The target is the FKBP-type domain of Escherichia coli FkpA, a peptidyl-prolyl isomerase: SDTVVVNYKGTLIDGKEFDNSYTRGEPLSFRLDGVIPGWTEGLKNIKKGGKIKLVIPPELAYGKAGVPGIPPNSTLVFDVELLDVK

The starting binder is a nanobody: EVQLVESGGGVVQPGGSLRLSCAASGFTLRTSIMYWYRQAAGIERELIASILGGDFIYYVDSVKGRFTISRDNSENTMYLQMNSLRAEDTGLYYCAKGESPISRYRSLDELAKYWGQGTLVTVSS

The two are predicted to dock like this:
């Protein structure tokens, strides 16, 4: 599985932002097979320098349980910029 | 090497206050994803608060309005200010460092990769 480096912004479906790598000041590096399914599937064909908007239903994200900052049964919207593929 | 050391726990009466500290070394706390968990005897560890860097702070309902995360980036230290303490707040409190908020996990404990030893908070008269 590829390791990728991204910048991203994550919001709830109503536009409420819950995470933003740009304001955190550090891109995120991760293995494609180690993240929520909606990211794994959504990023599999993007190339370095590419940008994509992902709209991820709860069953491909955090489901009925949610996580801190993301309520149960939330659809998530991510704007993702691929910086590097290792 | 990543290390997290909690302090500030103790015995306090209901309604009282405590401030917990989490001293971090081996990484920059300002740009890190950090969590507070607690564990009462006989119960699974509970994620109670998170800070995702920048402006993104979240609390579970049971502590919202009573607990506040803050940090001092010059001291590389995170704090948990606990006010209006209740008996049910008794437990071992952990700070923890995560690596990715989008990581695949089976439980909320798996959001964190590095853990402190914990500091005990006892709320009793």
């Amino acid at each position: 599985s590829d390791t990728v480096v991204v910048n991203y912004k994550g919001t709830l479906i109503d536009g409420k932002e819950f995470d933003n790598s740009y304001t955190r000041g550090e891109p995120l590096s991760f293995r494609l097979d180690g993240v929520i399914p909606g990211w794994t599937e959504g990023l599999k064909n993007i190339k370095k320098g590419g940008k994509i908007k992902l709209v991820i239903p709860p069953e491909l994200a955090y489901g009925k349980a949610g996580v801190p900052g993301i309520p149960p049964n939330s659809t998530l919207v991510f704007d993702v910029e691929l910086l590097d593929v290792k | 090497e990543v290390q997290l050391v909690e302090s500030g726990g103790g015995v306090v009466q209901p309604g009282g206050s405590l401030r917990l500290s989490c001293a971090a070394s081996g990484f920059t706390l300002r740009t890190s994803i950090m969590y507070w968990y607690r564990q009462a005897a006989g119960i699974e560890r509970e994620l109670i608060a998170s800070i995702l860097g920048g402006d993104f702070i979240y609390y579970v309902d049971s502590v919202k309005g009573r607990f506040t995360i803050s940090r001092d980036n010059s001291e590389n230290t995170m704090y948990l200010q606990m006010n209006s303490l209740r008996a049910e707040d008794t437990g071992l409190y952990y700070c923890a460092k995560g690596e990715s908020p989008i990581s695949r996990y089976r439980s909320l404990d798996e959001l964190a990769k590095y853990w402190g030893q914990g500091t005990l908070v006892t709320v009793s008269s």

At the site, the binder's CDR3 loop reaches into a hydrophobic pocket lined by target Leu28, Phe30, Val35, Trp39 and Phe78. CDR2 lies against target Phe18, Pro68 and Gly69.

All structures and outcomes here are computed, with nothing measured in a laboratory. Numbering runs sequentially along each chain, and each round is compared with the incumbent, the best design so far.

## Round 1

Binder Phe56 rests on target Glu17, Phe18 and Asp19, while binder Ser103 grazes the pocket's rim. After F56I and S103Y, does binding go down?

Prediction: No, it goes up, and this becomes the incumbent. In a shifted pose, Ile56 meets target Phe18 and Gly69. Tyr103 covers target Leu28, Phe30 and Val35, plausibly burying more hydrophobic surface, though neither replacement is tested alone.

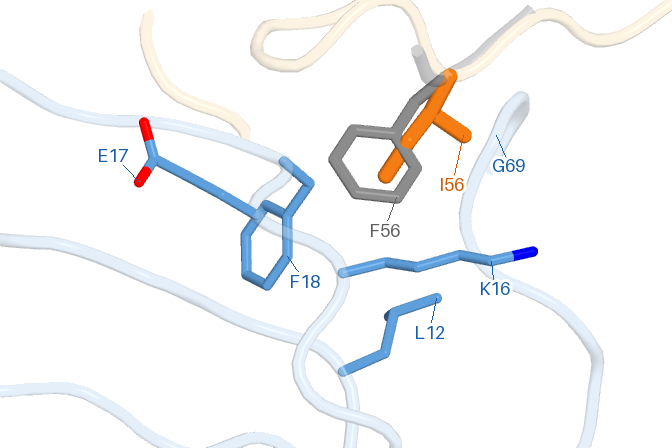
F56I near target Phe18 and Gly69, with the old side chain gray, the new orange and the target blue. Only one of the repeated predictions is pictured each time, with dashes for its possible hydrogen bonds; the description keeps to bonds found in a majority of the models.

## Round 2

Binder Leu52 touches target Gly69, binder Gly54 brushes target Glu17, and binder Ile102 fills the pocket. Can you tell whether L52R, G54Y and I102T improve affinity?

Prediction: Affinity drops. No reliable complex emerges. Threonine may be too small and polar for the pocket, but the other replacements could also contribute.

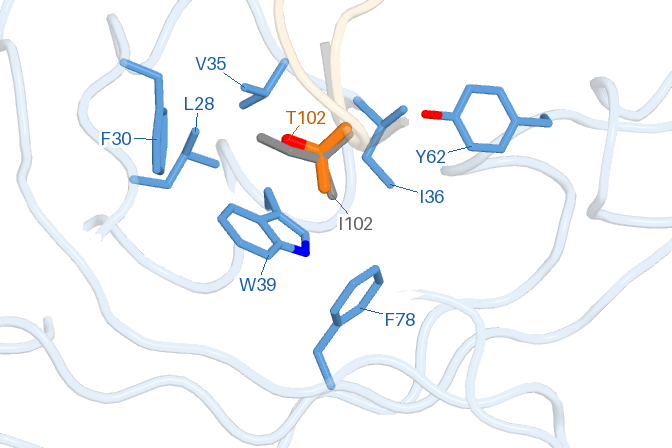
I102T with target Val35, Trp39 and Phe78.

## Round 3

Assume L52Y alone is introduced, where the binder's leucine meets target Gly69. Is binding expected to drop?

Prediction: Yes, it drops. Tyr52 trades that contact for a hydrogen bond to the backbone of target Pro68. Its ring probably fits less comfortably than an aliphatic chain.

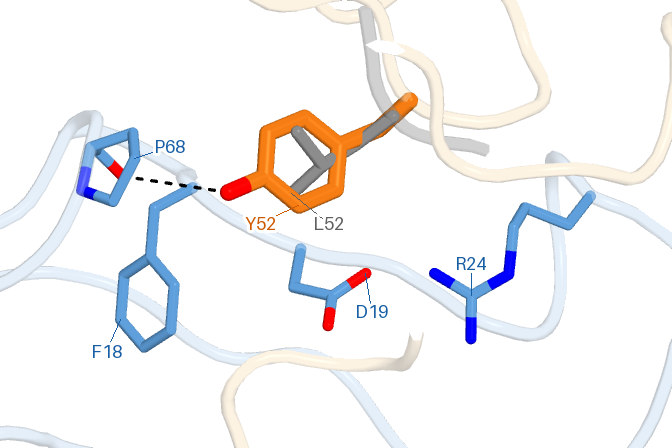
L52Y with target Phe18 and Pro68.

## Round 4

Binder Ser100 hydrogen-bonds to target Tyr8 and Asp19, and binder Tyr103 covers the hydrophobic rim. What do S100R and Y103R do to complex formation?

Prediction: It is disfavoured. Arg100 loses those bonds and approaches target Arg24, while Arg103 gives up the rim packing. Charge repulsion and poorer burial are both plausible causes.

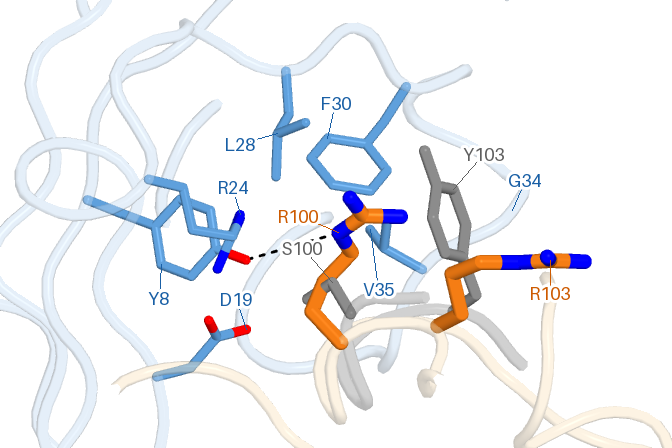
S100R and Y103R with target Asp19, Arg24 and Phe30.

## Round 5

Binder Ile102 occupies the pocket, and binder Leu108 leans on target Pro68. Do I102R and L108F give better affinity than the incumbent has?

Prediction: No, far poorer affinity. The binder cannot be placed with confidence, perhaps because burying arginine's charge among hydrophobic residues is costly.

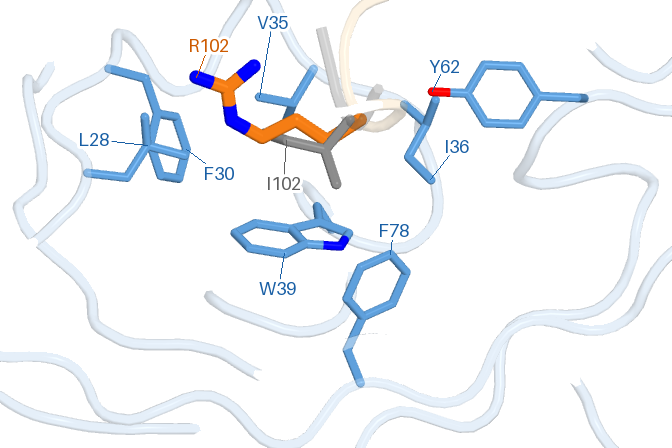
I102R with target Phe30, Trp39 and Phe78.

## Round 6

Binder Ser50 skims target Pro68 and Gly69, and binder Gly53 shares a backbone hydrogen bond with target Phe18. After S50R and G53Y, does binding go down?

Prediction: Yes, sharply. The geometry is uncertain, but large side chains in place of small ones may crowd the interface.

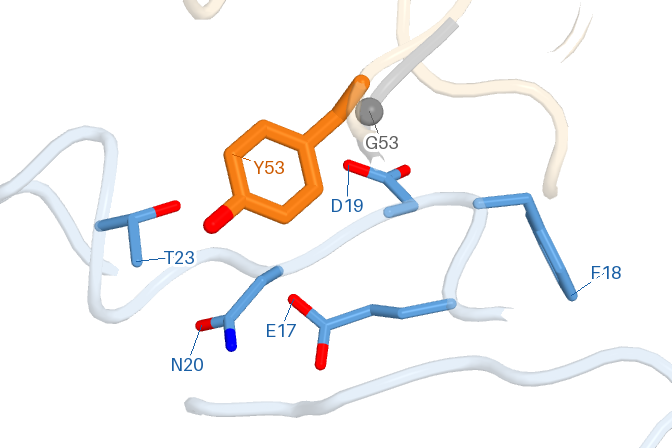
G53Y with target Glu17, Phe18 and Asp19.

## Round 7

Binder Ile33 lightly contacts target Phe18 and Asp19, while binder Ile102 reaches target Trp39 and Phe78. Would you say I33Y and I102F improve affinity?

Prediction: No, affinity drops. No dependable pose results. Phenylalanine is hydrophobic too, so the pocket may be selective about shape, although Tyr33 could be responsible.

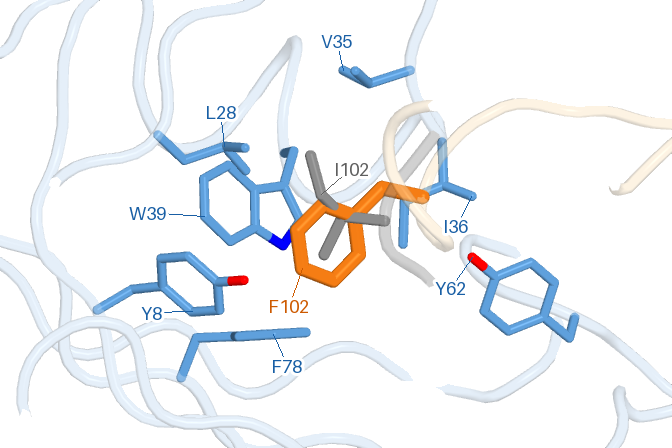
I102F with target Val35, Trp39 and Phe78.

## Round 8

Binder Ser50 sits at the edge of target Pro68, while binder Arg104 and Tyr105 touch target Val35 and Val67 respectively. Assume S50D, R104H and Y105F are introduced. Should binding drop?

Prediction: Yes, it drops. Without a trustworthy structure, contacts cannot tell us why.

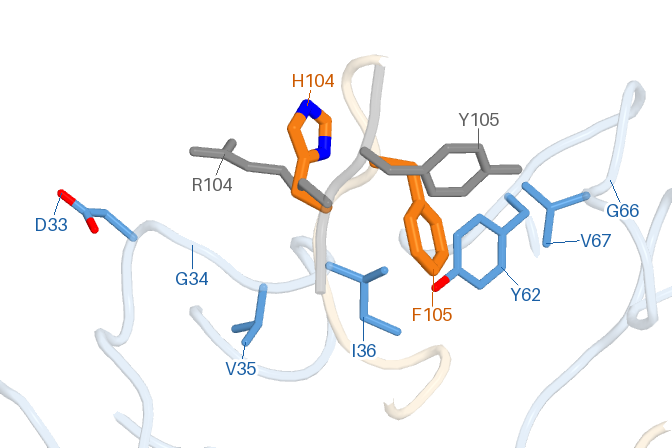
R104H and Y105F with target Val35, Tyr62 and Val67.

## Round 9

Binder Ser50, Leu52 and Leu108 lie along target Pro68 and Gly69, the serine only loosely. How do S50P, L52V and L108P affect complex formation?

Prediction: It is favoured, and all three pass into the incumbent. Val52 adds target Lys16 and Phe18, Pro50 stays peripheral, and Pro108 makes no lasting contact. Binder Thr31 gains hydrogen bonds to target Asp19 and Thr23, while binder Ile56 loses its packing. The benefit may come from this overall resettling.

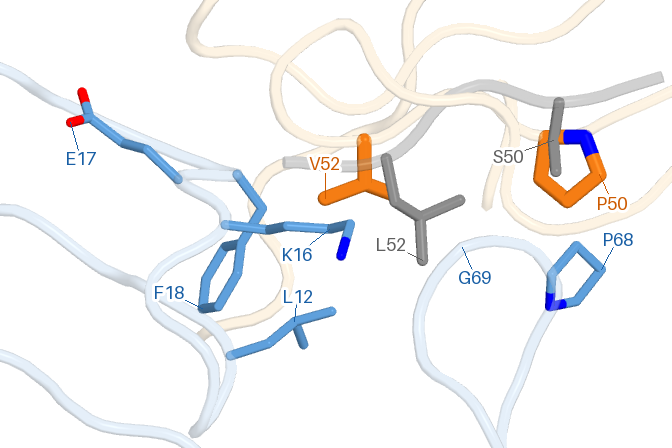
L52V and S50P with target Lys16, Phe18 and Pro68.

## Round 10

Binder Val52 touches target Phe18, binder Ser100 bonds to target Asp19, and binder Ile102 holds the pocket. Do V52W, S100R and I102Y beat the incumbent's affinity?

Prediction: No, affinity is much poorer. No convincing arrangement appears. Each replacement adds bulk, so crowding is a reasonable guess.

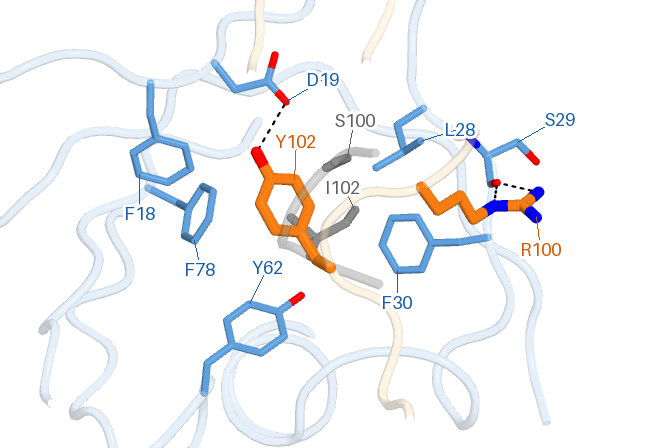
I102Y and S100R with target Asp19, Phe30 and Phe78.

## Round 11

Binder Ile33 contacts target Phe18, and binder Tyr103 and Arg104 both press on target Val35. After I33Y, Y103L and R104Y, does binding go down?

Prediction: Yes, a long way. The pose moves, Tyr33 disengages, Leu103 and Tyr104 merely graze the rim, and binder Thr31 loses its hydrogen bonds. The damage seems spread across the interface.

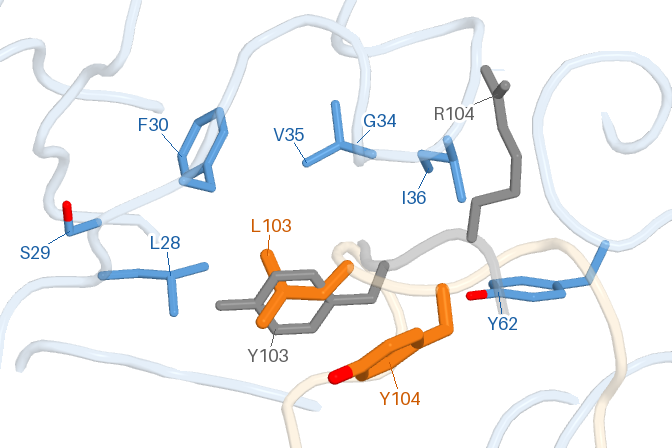
Y103L and R104Y with target Phe30, Gly34 and Val35.

## Round 12

Binder Ser32 just reaches target Phe18, and binder Ser100 bonds to target Asp19. Can you say whether S32T and S100Y improve affinity?

Prediction: Affinity falls steeply. The complex is unresolved, but tyrosine may be too large for serine's polar niche.

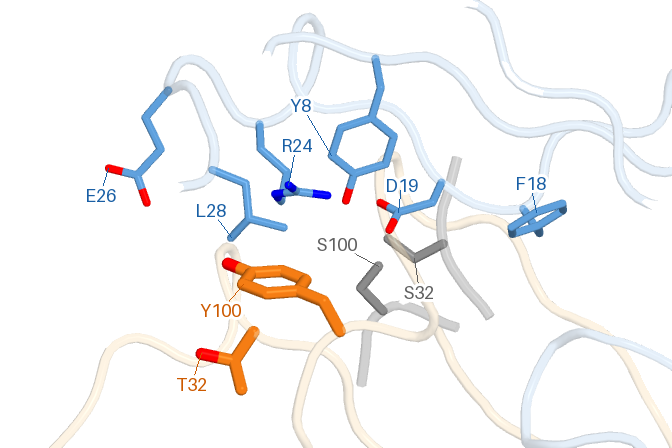
S100Y and S32T with target Tyr8, Phe18 and Asp19.

## Round 13

Binder Thr28 hydrogen-bonds to the backbone of target Thr23. Suppose T28H is introduced with S100K, beside target Asp19. Is binding expected to drop?

Prediction: Yes, severely, leaving no credible pose. Lysine might have paired with the aspartate, but its length and nearby target Arg24 may work against it. His28 could also matter.

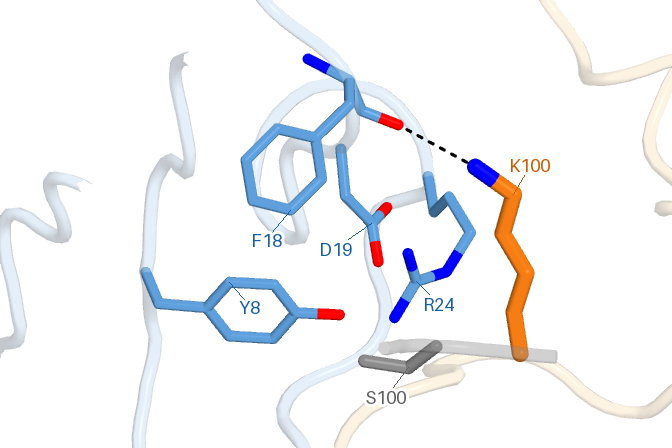
S100K with target Tyr8, Asp19 and Arg24.

## Round 14

Binder Thr31 touches target Glu17, hydrogen-bonds to target Thr23 and pairs backbone to backbone with target Asp19. What does T31P do to complex formation?

Prediction: It is strongly disfavoured. Pro31 only rests against target Thr23. Proline has neither an amide hydrogen nor a hydroxyl, which likely explains the lost bonds.

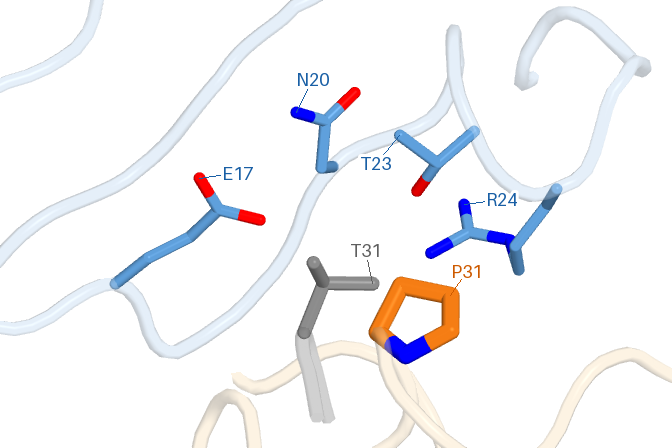
T31P with target Glu17 and Thr23.

## Round 15

Binder Asp55 forms a salt bridge with target Lys16, and binder Ser32 brushes target Phe18. Do S32T and D55E give better affinity than the incumbent has?

Prediction: No, poorer affinity. Thr32 has no stable contact, and Glu55 touches the lysine without the bridge. The charge is unchanged, suggesting that reach matters.

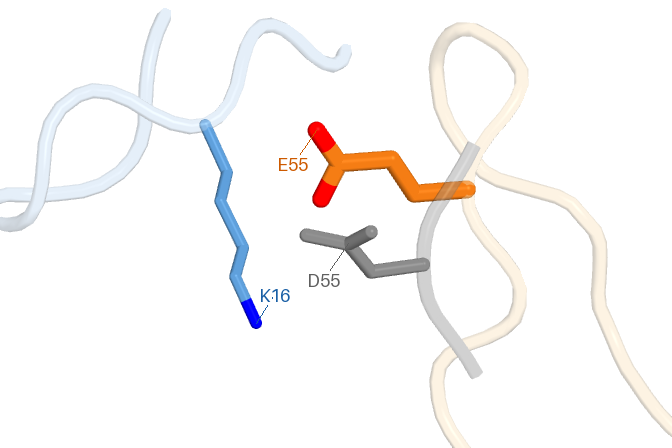
D55E with target Lys16.

## Round 16

Binder Arg104 lies against target Val35. After R104Y alone, does binding go down?

Prediction: Yes, greatly. The binder finds no well-defined position. A rigid ring may be unable to follow the rim as flexible arginine does, consistent with rounds 8 and 11.

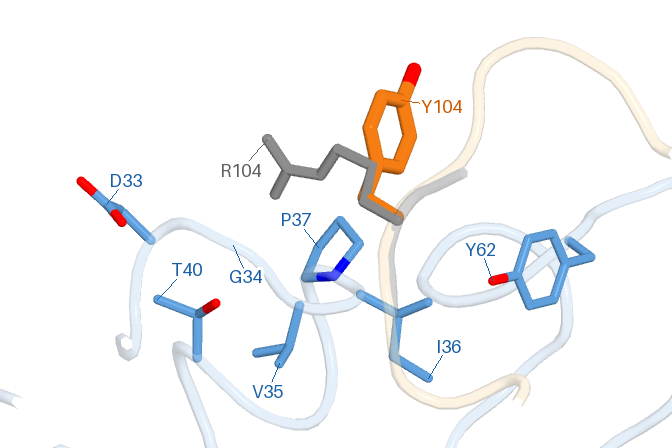
R104Y with target Gly34, Val35 and Ile36.

## Round 17

Binder Val52 contacts target Lys16, Phe18 and Gly69. Would you say V52I improves affinity?

Prediction: Yes, greatly, and this becomes the incumbent. Ile52 nestles against target Leu12, Phe18 and Pro71, while binder Ile33, Tyr35 and Ile57 gain contact with target Gly69. The extra carbon probably fills a hydrophobic recess that valine cannot span.

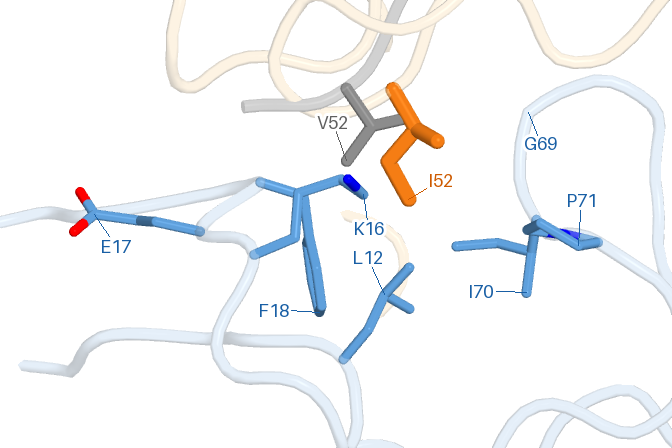
V52I with target Leu12, Phe18 and Pro71.

## What the target asks for

The best design overall carries S50P, L52I, F56I, S103Y and L108P, and is predicted to bind far better than the start: EVQLVESGGGVVQPGGSLRLSCAASGFTLRTSIMYWYRQAAGIERELIAPIIGGDIIYYVDSVKGRFTISRDNSENTMYLQMNSLRAEDTGLYYCAKGESPIYRYRSPDELAKYWGQGTLVTVSS

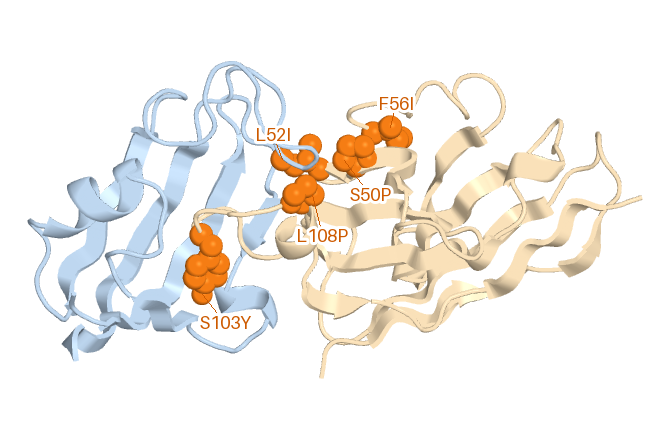
The final complex, with the target pale blue, the binder pale orange and side chains that differ from the start as orange spheres.

In the binder's CDR3, the predictions favour small, polar Ser100 beside target Tyr8 and Asp19, aliphatic Ile102 in the pocket, and aromatic Tyr103 and flexible Arg104 on the rim. Elsewhere on the binder, they favour Ile52 in its hydrophobic recess, short, acidic Asp55 opposite target Lys16, and a backbone at position 31 that can bond to target Asp19. The evidence is cleanest for positions 31, 52 and 104, each changed alone.

They argue against proline at binder position 31, aromatic rings at 52 or 104, bulk or positive charge at 100, and polar, charged or aromatic replacements at 102.